# Nanobody designs against a tryptophan repeat gene family protein

The target is a tryptophan repeat gene family protein, or possibly one domain of it. The binder is a 118-residue nanobody.

Target sequence: MEMNKLIELGKWSEISIIENLSEEFMDKYQYQLDWGYICQAQNLSENFMRSHENKMVWNFISKYQNLTESFINDYQNKLNWDLISMYQNLSKINIEKFKHKLNWKLISQYQNMSESFKNKYENKINWKLFEKFNKNKK

Starting nanobody: QVQLQESGGGLVQAGGSLRLSCAASGTTSGVVGMGWYRQAPGKEREFVATIARNGRTRYADSVKGRFTISRDNAKNTVYLQMNSLKPEDTAVYYCAVELFLSLSPDYWGQGTQVTVSS

Predicted complex (target, then binder):
């Protein structure tokens, strides 16, 4: 179905999941779009997320968007640290700054950890969970 | 209701390649995440790879660099290209689907056997 017809029919949940909506479009229709679906389905720039912060569903941002350290720092009290621990690429983040917010059980289960990372954070890693979920690492 | 059909499994020699596919049917407009898990005999089911509707991917350490996940959102189909296969990759591979507004898999496929001979 064509975009113009979806708009005419008011099919905003269907529109919200259309691949690669422009940020101009999302800004124009921000009061009609379903932001739970947008946060999961679209790639959002950090500038866009900052300018629409009251529209963000922070659990879905934490899970589905690629976040820089500066964004995580600025929104650390809104972000879900369990989901950050599970789903964000921690190799691009200053772990020392956030090590007390991170969930080390979830990191040990879900994250790709380099040998240098494992050596540095040996005392934080849950080695029982790491072994259980990474036993093909020989 | 979402129904999942895996295909592409089989027997392959070590070092070889296979491509798995999983087509989702039924009420698929709600699908946000698709992925692959595997279970070897006598072991727990383990995560392999996921891809979100926005294209974001995640991989288990054991397969990173060897496996590539991709999806066709129009066909609601997820693919797993498996290269440089090892006997340790032998398992039943399961397709899994997450729905919008969920944070975990909601539906699972029946599984497809992958056997890697040495």
């Amino acid at each position: 179905m064509e975009m113009n017809k979806l708009i005419e029919l008011g099919k905003w949940s269907e529109i919200s999941i259309i691949e690669n909506l422009s940020e101009e479009f999302m800004d124009k229709y921000q009061y009609q779009l379903d932001w739970g679906y947008i946060c999961q389905a679209q790639n959002l720039s950090e500038n866009f997320m900052r300018s629409h912060e009251n529209k963000m569903v922070w659990n879905f941002i934490s899970k589905y968007q690629n976040l820089t350290e500066s964004f995580i720092n600025d929104y650390q009290n809104k972000l879900n640290w369990d989901l950050i621990s599970m789903y964000q690429n921690l190799s691009k983040i200053n772990i020392e700054k956030f090590k007390h917010k991170l969930n080390w059980k979830l990191i040990s289960q879900y994250q790709n950890m380099s040998e240098s990372f494992k050596n540095k954070y040996e005392n934080k890693i849950n080695w029982k969970l790491f072994e259980k979920f990474n036993k093909n690492k020989k | 209701q979402v129904q999942l059909q895996e295909s592409g499994g089989g027997l392959v020699q070590a070092g070889g390649s296979l491509r798995l596919s999983c087509a989702a049917s039924g009420t698929t407009s709600g699908v946000v995440g698709m992925g692959w898990y595997r279970q070897a005999p006598g072991k727990e089911r383990e995560f392999v790879a996921t891809i979100a509707r926005n294209g974001r991917t995640r991989y288990a350490d054991s397969v990173k660099g060897r496996f590539t996940i991709s999806r066709d959102n129009a066909k609601n189909t997820v693919y797993l290209q498996m290269n440089s296969l090892k006997p340790e990759d032998t398992a039943v591979y399961y397709c899994a689907v997450e729905l919008f507004l969920s944070l975990s898999p909601d539906y699972w496929g029946q599984g497809t056997q992958v056997t890697v001979s040495s």

The site combines helical residues of the target, including Ile17, Tyr37, Gln40, Phe60, Lys63, Tyr64 and Tyr87, with loop residues such as Asn43, Asn66 and Asn112. Numbering is sequential along each chain and follows no antibody scheme.

All structures and effects here come from computation, not from experiment. Each design is built on and compared with the template, meaning the best design so far.

## Tyrosine in place of Phe100, isoleucine in place of Leu103

Should these two CDR3 changes be made, recognition of the target is predicted to deteriorate sharply. In the template, Phe100 lies against the target's Ile17, Tyr37, Gln40 and Ala41. Leu103 rests on the target's Phe60 and Leu83, and its backbone hydrogen-bonds to Lys63. The added hydroxyl or the shifted branch point could disturb this packing, but the variant has no reliable pose to show which.

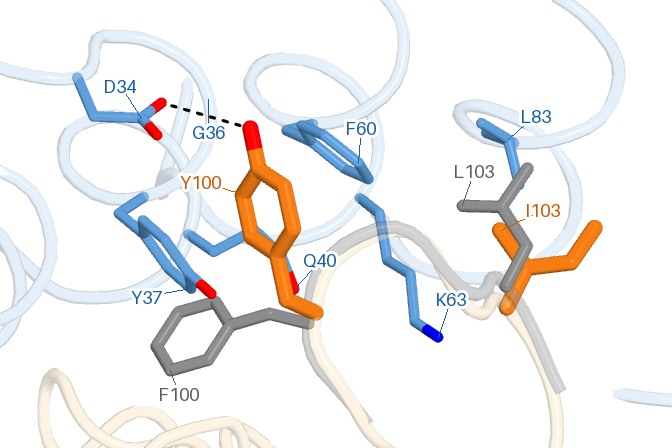
Tyr100 and Ile103 near the target's Tyr37, Gln40, Phe60 and Leu83, with old side chains gray, new ones orange and target residues blue. Only one of the repeated predictions is pictured each time, with dashes for its possible hydrogen bonds; some don't hold up in repeat predictions, and the text doesn't count them.

## Tyrosine in place of Val32, isoleucine in place of Leu103

Tyr32 with Ile103 is computed to be strongly unfavorable for binding. Val32 of CDR1 sits against the target's Gln40 and Tyr64, where a large ring may not fit. Ile103 is common to this design and the previous one, so it is also suspect. No dependable complex emerges, and the two effects cannot be separated.

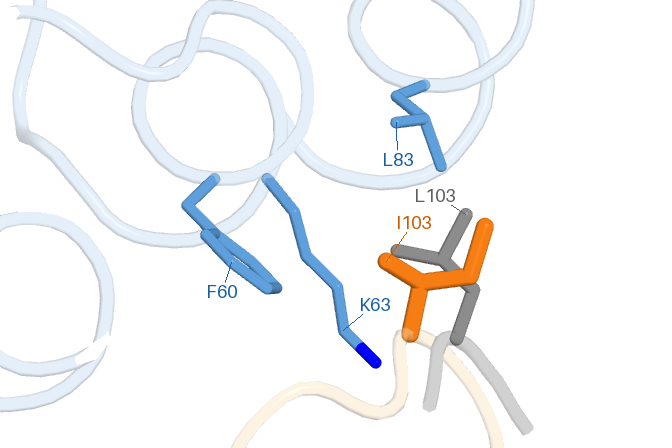
Isoleucine in place of Leu103, beside the target's Phe60, Lys63 and Leu83.

## Isoleucine in place of Arg53, tryptophan in place of Phe100

The predicted outcome for this pair is essentially no change in affinity. In CDR2, Arg53 packs against the target's Ile17 and hydrogen-bonds to its backbone, whereas Ile53 leans on Ala41 instead. Trp100 covers the same target residues as phenylalanine, suggesting room for a larger aromatic ring. New contacts elsewhere, including a hydrogen bond from the binder's Ser102 backbone to the target's Gln40, may offset the lost bond. The template stays.

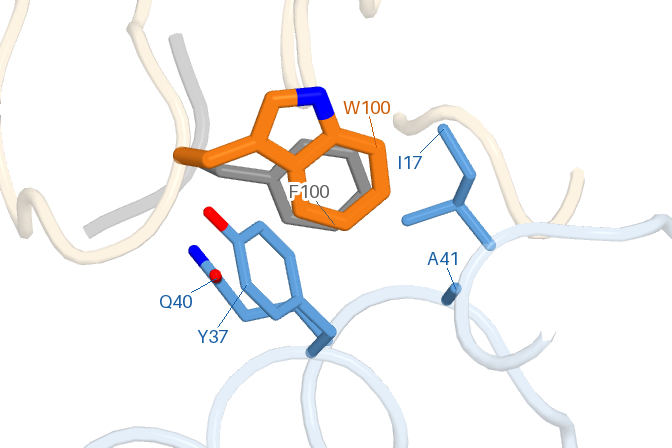
Tryptophan in place of Phe100, among the target's Ile17, Tyr37, Gln40 and Ala41.

## Tyrosine in place of Arg58, glutamine in place of Tyr59

Against the target, this CDR2 variant is expected to perform on par with the template. Tyr58 lies on the target's Tyr87 as arginine does, so a positive charge seems dispensable there. The binder's backbone hydrogen bonds from positions 59 and 61 to the target's Asn112 disappear, while Asn54 and Leu103 pick up packing elsewhere. Neither change is kept.

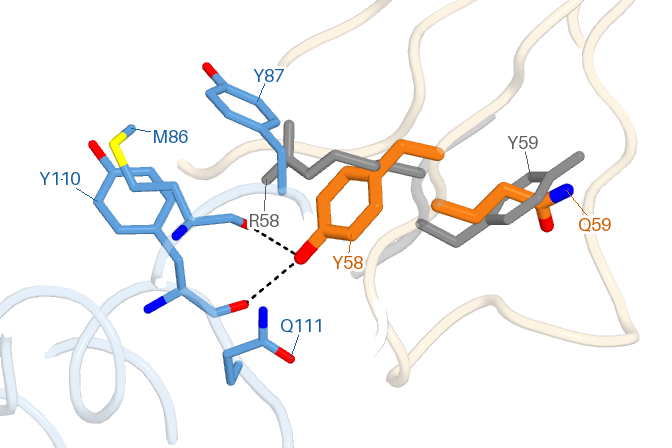
Tyr58 and Gln59, with the target's Met86, Tyr87, Tyr110 and Gln111.

## Threonine in place of Ser29, leucine in place of Asn54

As far as predicted binding goes, this pair is detrimental. Ser29 of CDR1 only grazes the target's Ile17. Asn54 of CDR2 is more engaged, with hydrogen bonds to the target's Asn43 and the backbone of Tyr64. Leucine has no polar side-chain group to offer, making it the likelier cause, although the variant's placement is too uncertain to confirm this.

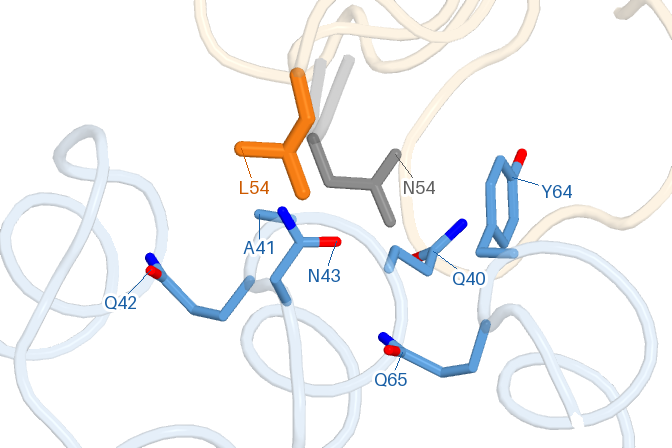
Leucine in place of Asn54, near the target's Gln42, Asn43 and Tyr64.

## Arginine in place of Asn54, aspartate in place of Ser102

Should both changes be made, modelled recognition of the target deteriorates greatly. Arginine can donate hydrogen bonds but may be too long for the niche Asn54 occupies. Ser102 of CDR3 just brushes the target's Gln40 and Tyr64, and aspartate brings a charge to that spot. With no trustworthy pose, either could be responsible.

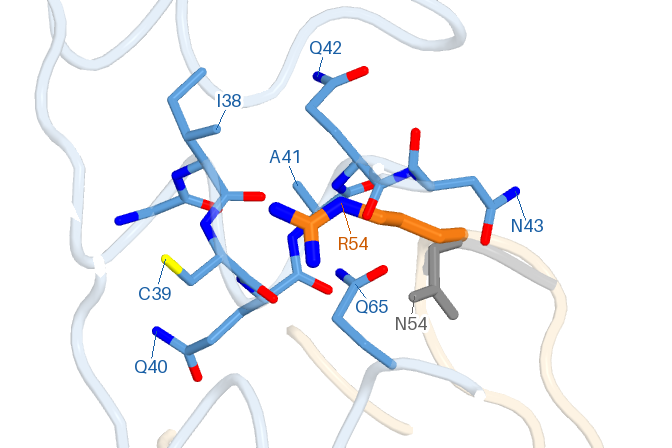
Arginine in place of Asn54, laid onto the template's pose near the target's Ala41, Gln42 and Asn43.

## Serine in place of Arg56

Serine at this CDR2 position is computed to be unfavorable. Arg56 hydrogen-bonds to the backbone of the target's Lys63 and Tyr87, and also to Asn66. Its long side chain and branched set of donors suit such scattered partners. Serine is presumably too short to bridge them, and the variant cannot be placed with confidence.

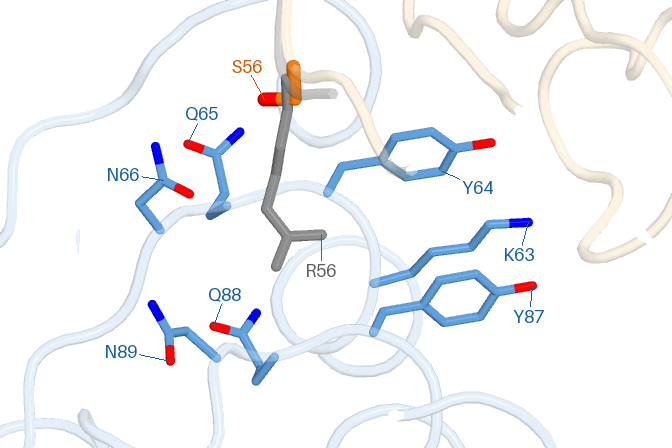
Serine in place of Arg56, facing the target's Lys63, Asn66 and Tyr87.

## Glutamine in place of Phe100

The predicted outcome for Gln100 is a large loss of affinity. No convincing pose is found, but this change is made alone, so the loss belongs to position 100. A flexible, polar amide is probably a poor substitute for a ring against the target's Ile17, Tyr37 and Ala41.

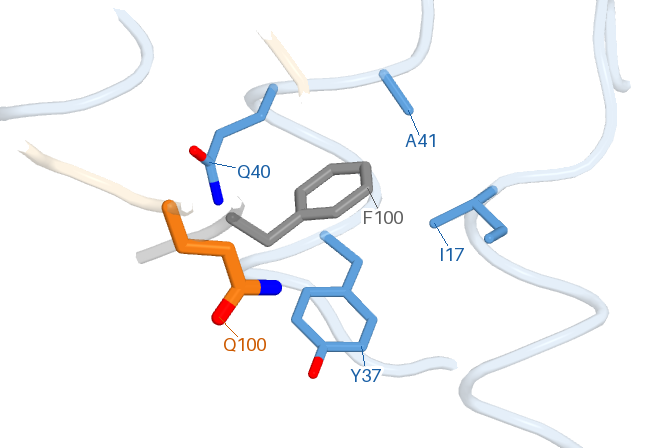
Glutamine in place of Phe100, overlaid on the template's pose with the target's Ile17, Tyr37, Gln40 and Ala41.

## Serine in place of Leu99

Against the target, the Ser99 variant is predicted to perform about as well as the template. Both leucine and serine make only glancing contact with the target's Gln40. Although it neighbors Phe100 in CDR3, this side chain appears to contribute little. The template keeps leucine.

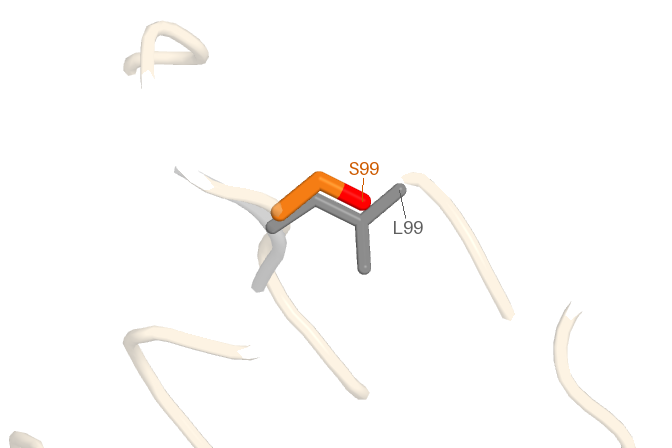
Serine in place of Leu99, with no target residue close enough to draw.

## Tryptophan in place of Arg58

As far as modelled binding goes, Trp58 is beneficial. Where arginine only packs against the target's Tyr87, tryptophan also reaches Tyr64 and hydrogen-bonds to the Tyr87 backbone. Indole combines a broad face with an NH donor, which may explain a gain not seen in the Tyr58 design. The binder's Arg56 adds a bond to the target's Gln65 backbone, while Tyr59 loses its bond to Asn112. This design becomes the template.

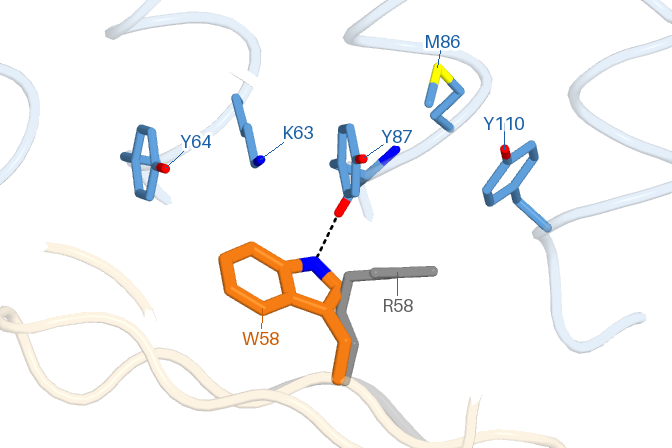
Tryptophan in place of Arg58, beside the target's Tyr64, Met86 and Tyr87.

## Leucine in place of Ser102

Should Leu102 be introduced, recognition of the target is expected to deteriorate. Like serine, it skims the target's Gln40 and Tyr64, adding only a faint touch on Phe60. These contacts do not explain the loss, though an effect on the shape of CDR3 is possible.

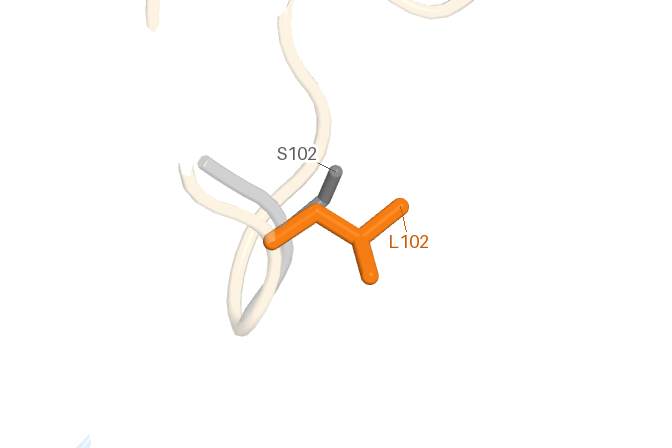
Leucine in place of Ser102, with no target residue near enough to be shown.

## Glutamate in place of Arg56

Glu56 is computed to be highly unfavorable, and it yields no reliable pose. In the template, Arg56 bonds to the backbone of the target's Lys63, Gln65 and Tyr87. Backbone carbonyls need donors, so a carboxylate would likely forfeit these bonds and be repelled by the oxygens.

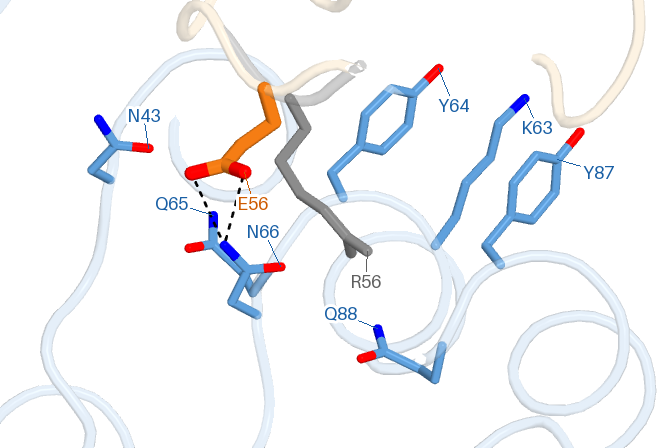
Glutamate in place of Arg56, near the target's Lys63, Gln65, Asn66 and Tyr87.

## Aspartate in place of Arg56, aspartate in place of Ser102

The predicted outcome for the two aspartates is a steep loss of affinity, with the binding geometry left uncertain. Asp56 has glutamate's charge and even less reach toward the target's backbone, which could suffice to explain the result. Asp102 again has a companion change, so its own effect remains unknown.

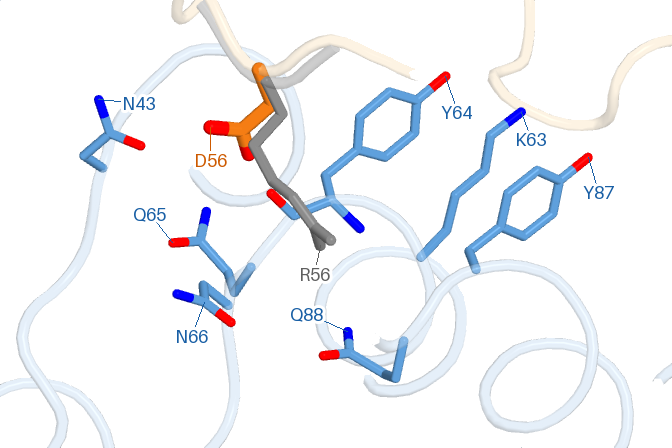
Aspartate in place of Arg56, superimposed on the template's pose by the target's Lys63, Gln65 and Tyr87.

## Phenylalanine in place of Ser29, glycine in place of Leu101

Against the target, this variant is predicted to perform far better than the template. Serine at 29 hardly reaches the target's Ile17, but phenylalanine spreads over Ser13, Glu14 and Ile17, extending the interface along that helix. Gly101 gives up leucine's packing on the target's Gly36, Tyr37 and Phe60 while keeping the backbone hydrogen bond to Gln40. Elsewhere, the binder's Leu103 gains packing on Lys63, and Trp58 loses it on Tyr64.

The new ring may supply the gain, or glycine may let CDR3 settle more comfortably. Neither is tested alone, and both enter the template.

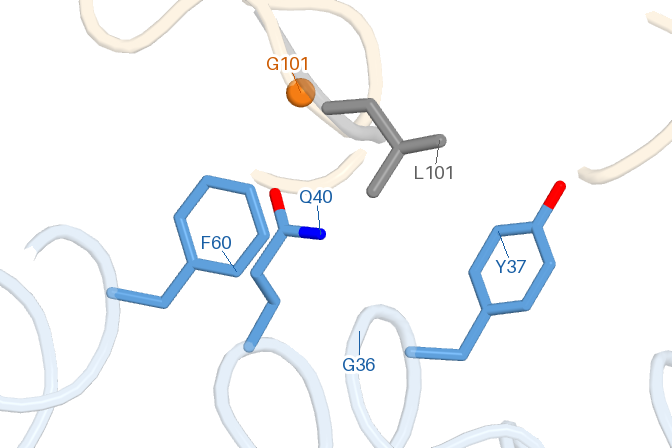
Glycine in place of Leu101, next to the target's Gly36, Tyr37, Gln40 and Phe60.

## Threonine in place of Phe100

As far as predicted binding goes, Thr100 is detrimental. It still meets the target's Tyr37 and Gln40 but falls short of Ile17. The binder's Phe29 picks up Tyr37, yet Val32, Arg56 and Leu103 each lose a contact. A large ring at 100 therefore seems to help seat the wider interface, and phenylalanine stays.

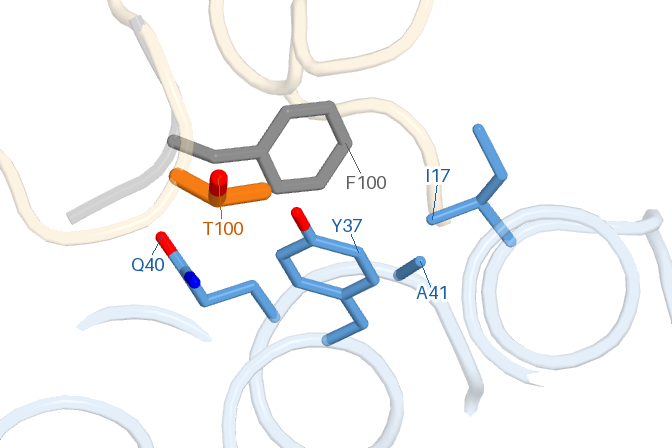
Threonine in place of Phe100, with the target's Ile17, Tyr37, Gln40 and Ala41.

## Histidine in place of Gly55, glutamate in place of Tyr59

Should these CDR2 changes be made, recognition of the target is predicted to improve. Gly55 has no lasting contact, whereas histidine hydrogen-bonds to the target's Glu19, a natural acceptor for an imidazole NH. Glu59 keeps the backbone bond to the target's Asn112, which Tyr59 has regained in this template. The binder's Arg56 loses its bond to Gln65. His55 offers the more visible explanation, but the two changes are not separated, and both are carried forward.

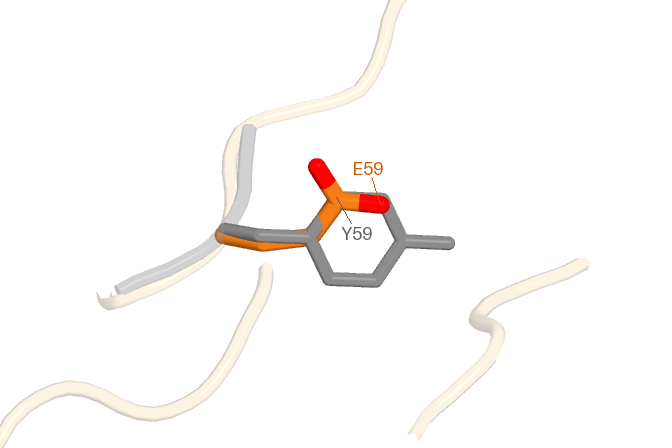
Glutamate in place of Tyr59, with no target residue within drawing range.

## Tyrosine in place of Arg56, isoleucine in place of Leu103

Tyr56 with Ile103 is computed to be very unfavorable. Tyrosine loses arginine's hydrogen bonds to the target's Lys63, Asn66 and Tyr87 and only skirts that region. Ile103 retains packing on the target's Leu83 but lets go of Phe60 and Lys63, including the backbone bond. The binder's framework residue Glu46 also parts from the target's Lys135. Both changes plausibly contribute, and neither is kept.

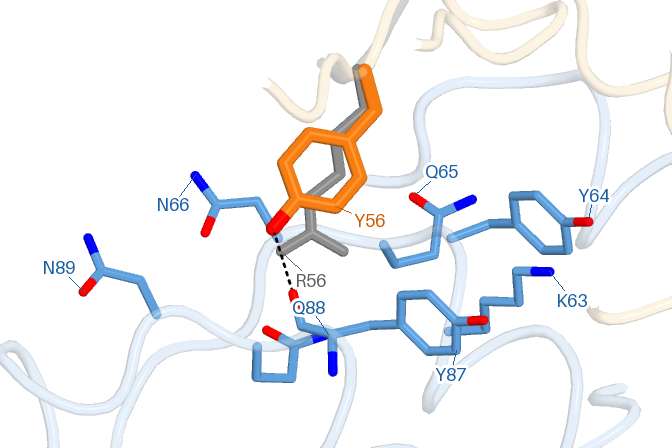
Tyrosine in place of Arg56, near the target's Lys63, Tyr64, Asn66 and Tyr87.

## The resulting design and what the target favors

The best design overall carries Phe29, His55, Trp58, Glu59 and Gly101. It is predicted to bind far better than the starting nanobody, with a confidently modelled interface.

Final nanobody: QVQLQESGGGLVQAGGSLRLSCAASGTTFGVVGMGWYRQAPGKEREFVATIARNHRTWEADSVKGRFTISRDNAKNTVYLQMNSLKPEDTAVYYCAVELFGSLSPDYWGQGTQVTVSS

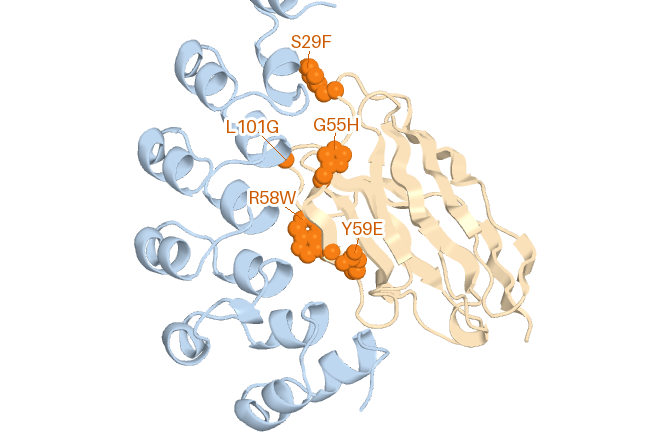
The whole final complex, with the target pale blue, the binder pale orange and side chains that differ from the start as orange spheres.

The predictions favor two anchors on the binder: arginine at 56, donating hydrogen bonds around the target's Lys63, Asn66 and Tyr87, and phenylalanine or possibly tryptophan at 100, covering Ile17, Tyr37 and Gln40. Tryptophan at 58 adds packing and a hydrogen bond at the target's Tyr87. Phe29 with Gly101, and His55 with Glu59, are favored as pairs that extend the interface to the target's Ser13, Glu14 and Glu19. The binder's Glu98 forms a salt bridge with the target's Lys63 in both the starting and final models, but is never varied. Position 99 tolerates serine.

The predictions argue against short or acidic side chains at binder position 56, glutamine or threonine at 100, and leucine at 102. They also favor leaving Val32, Asn54 and Leu103 in place, though that evidence comes only from paired changes.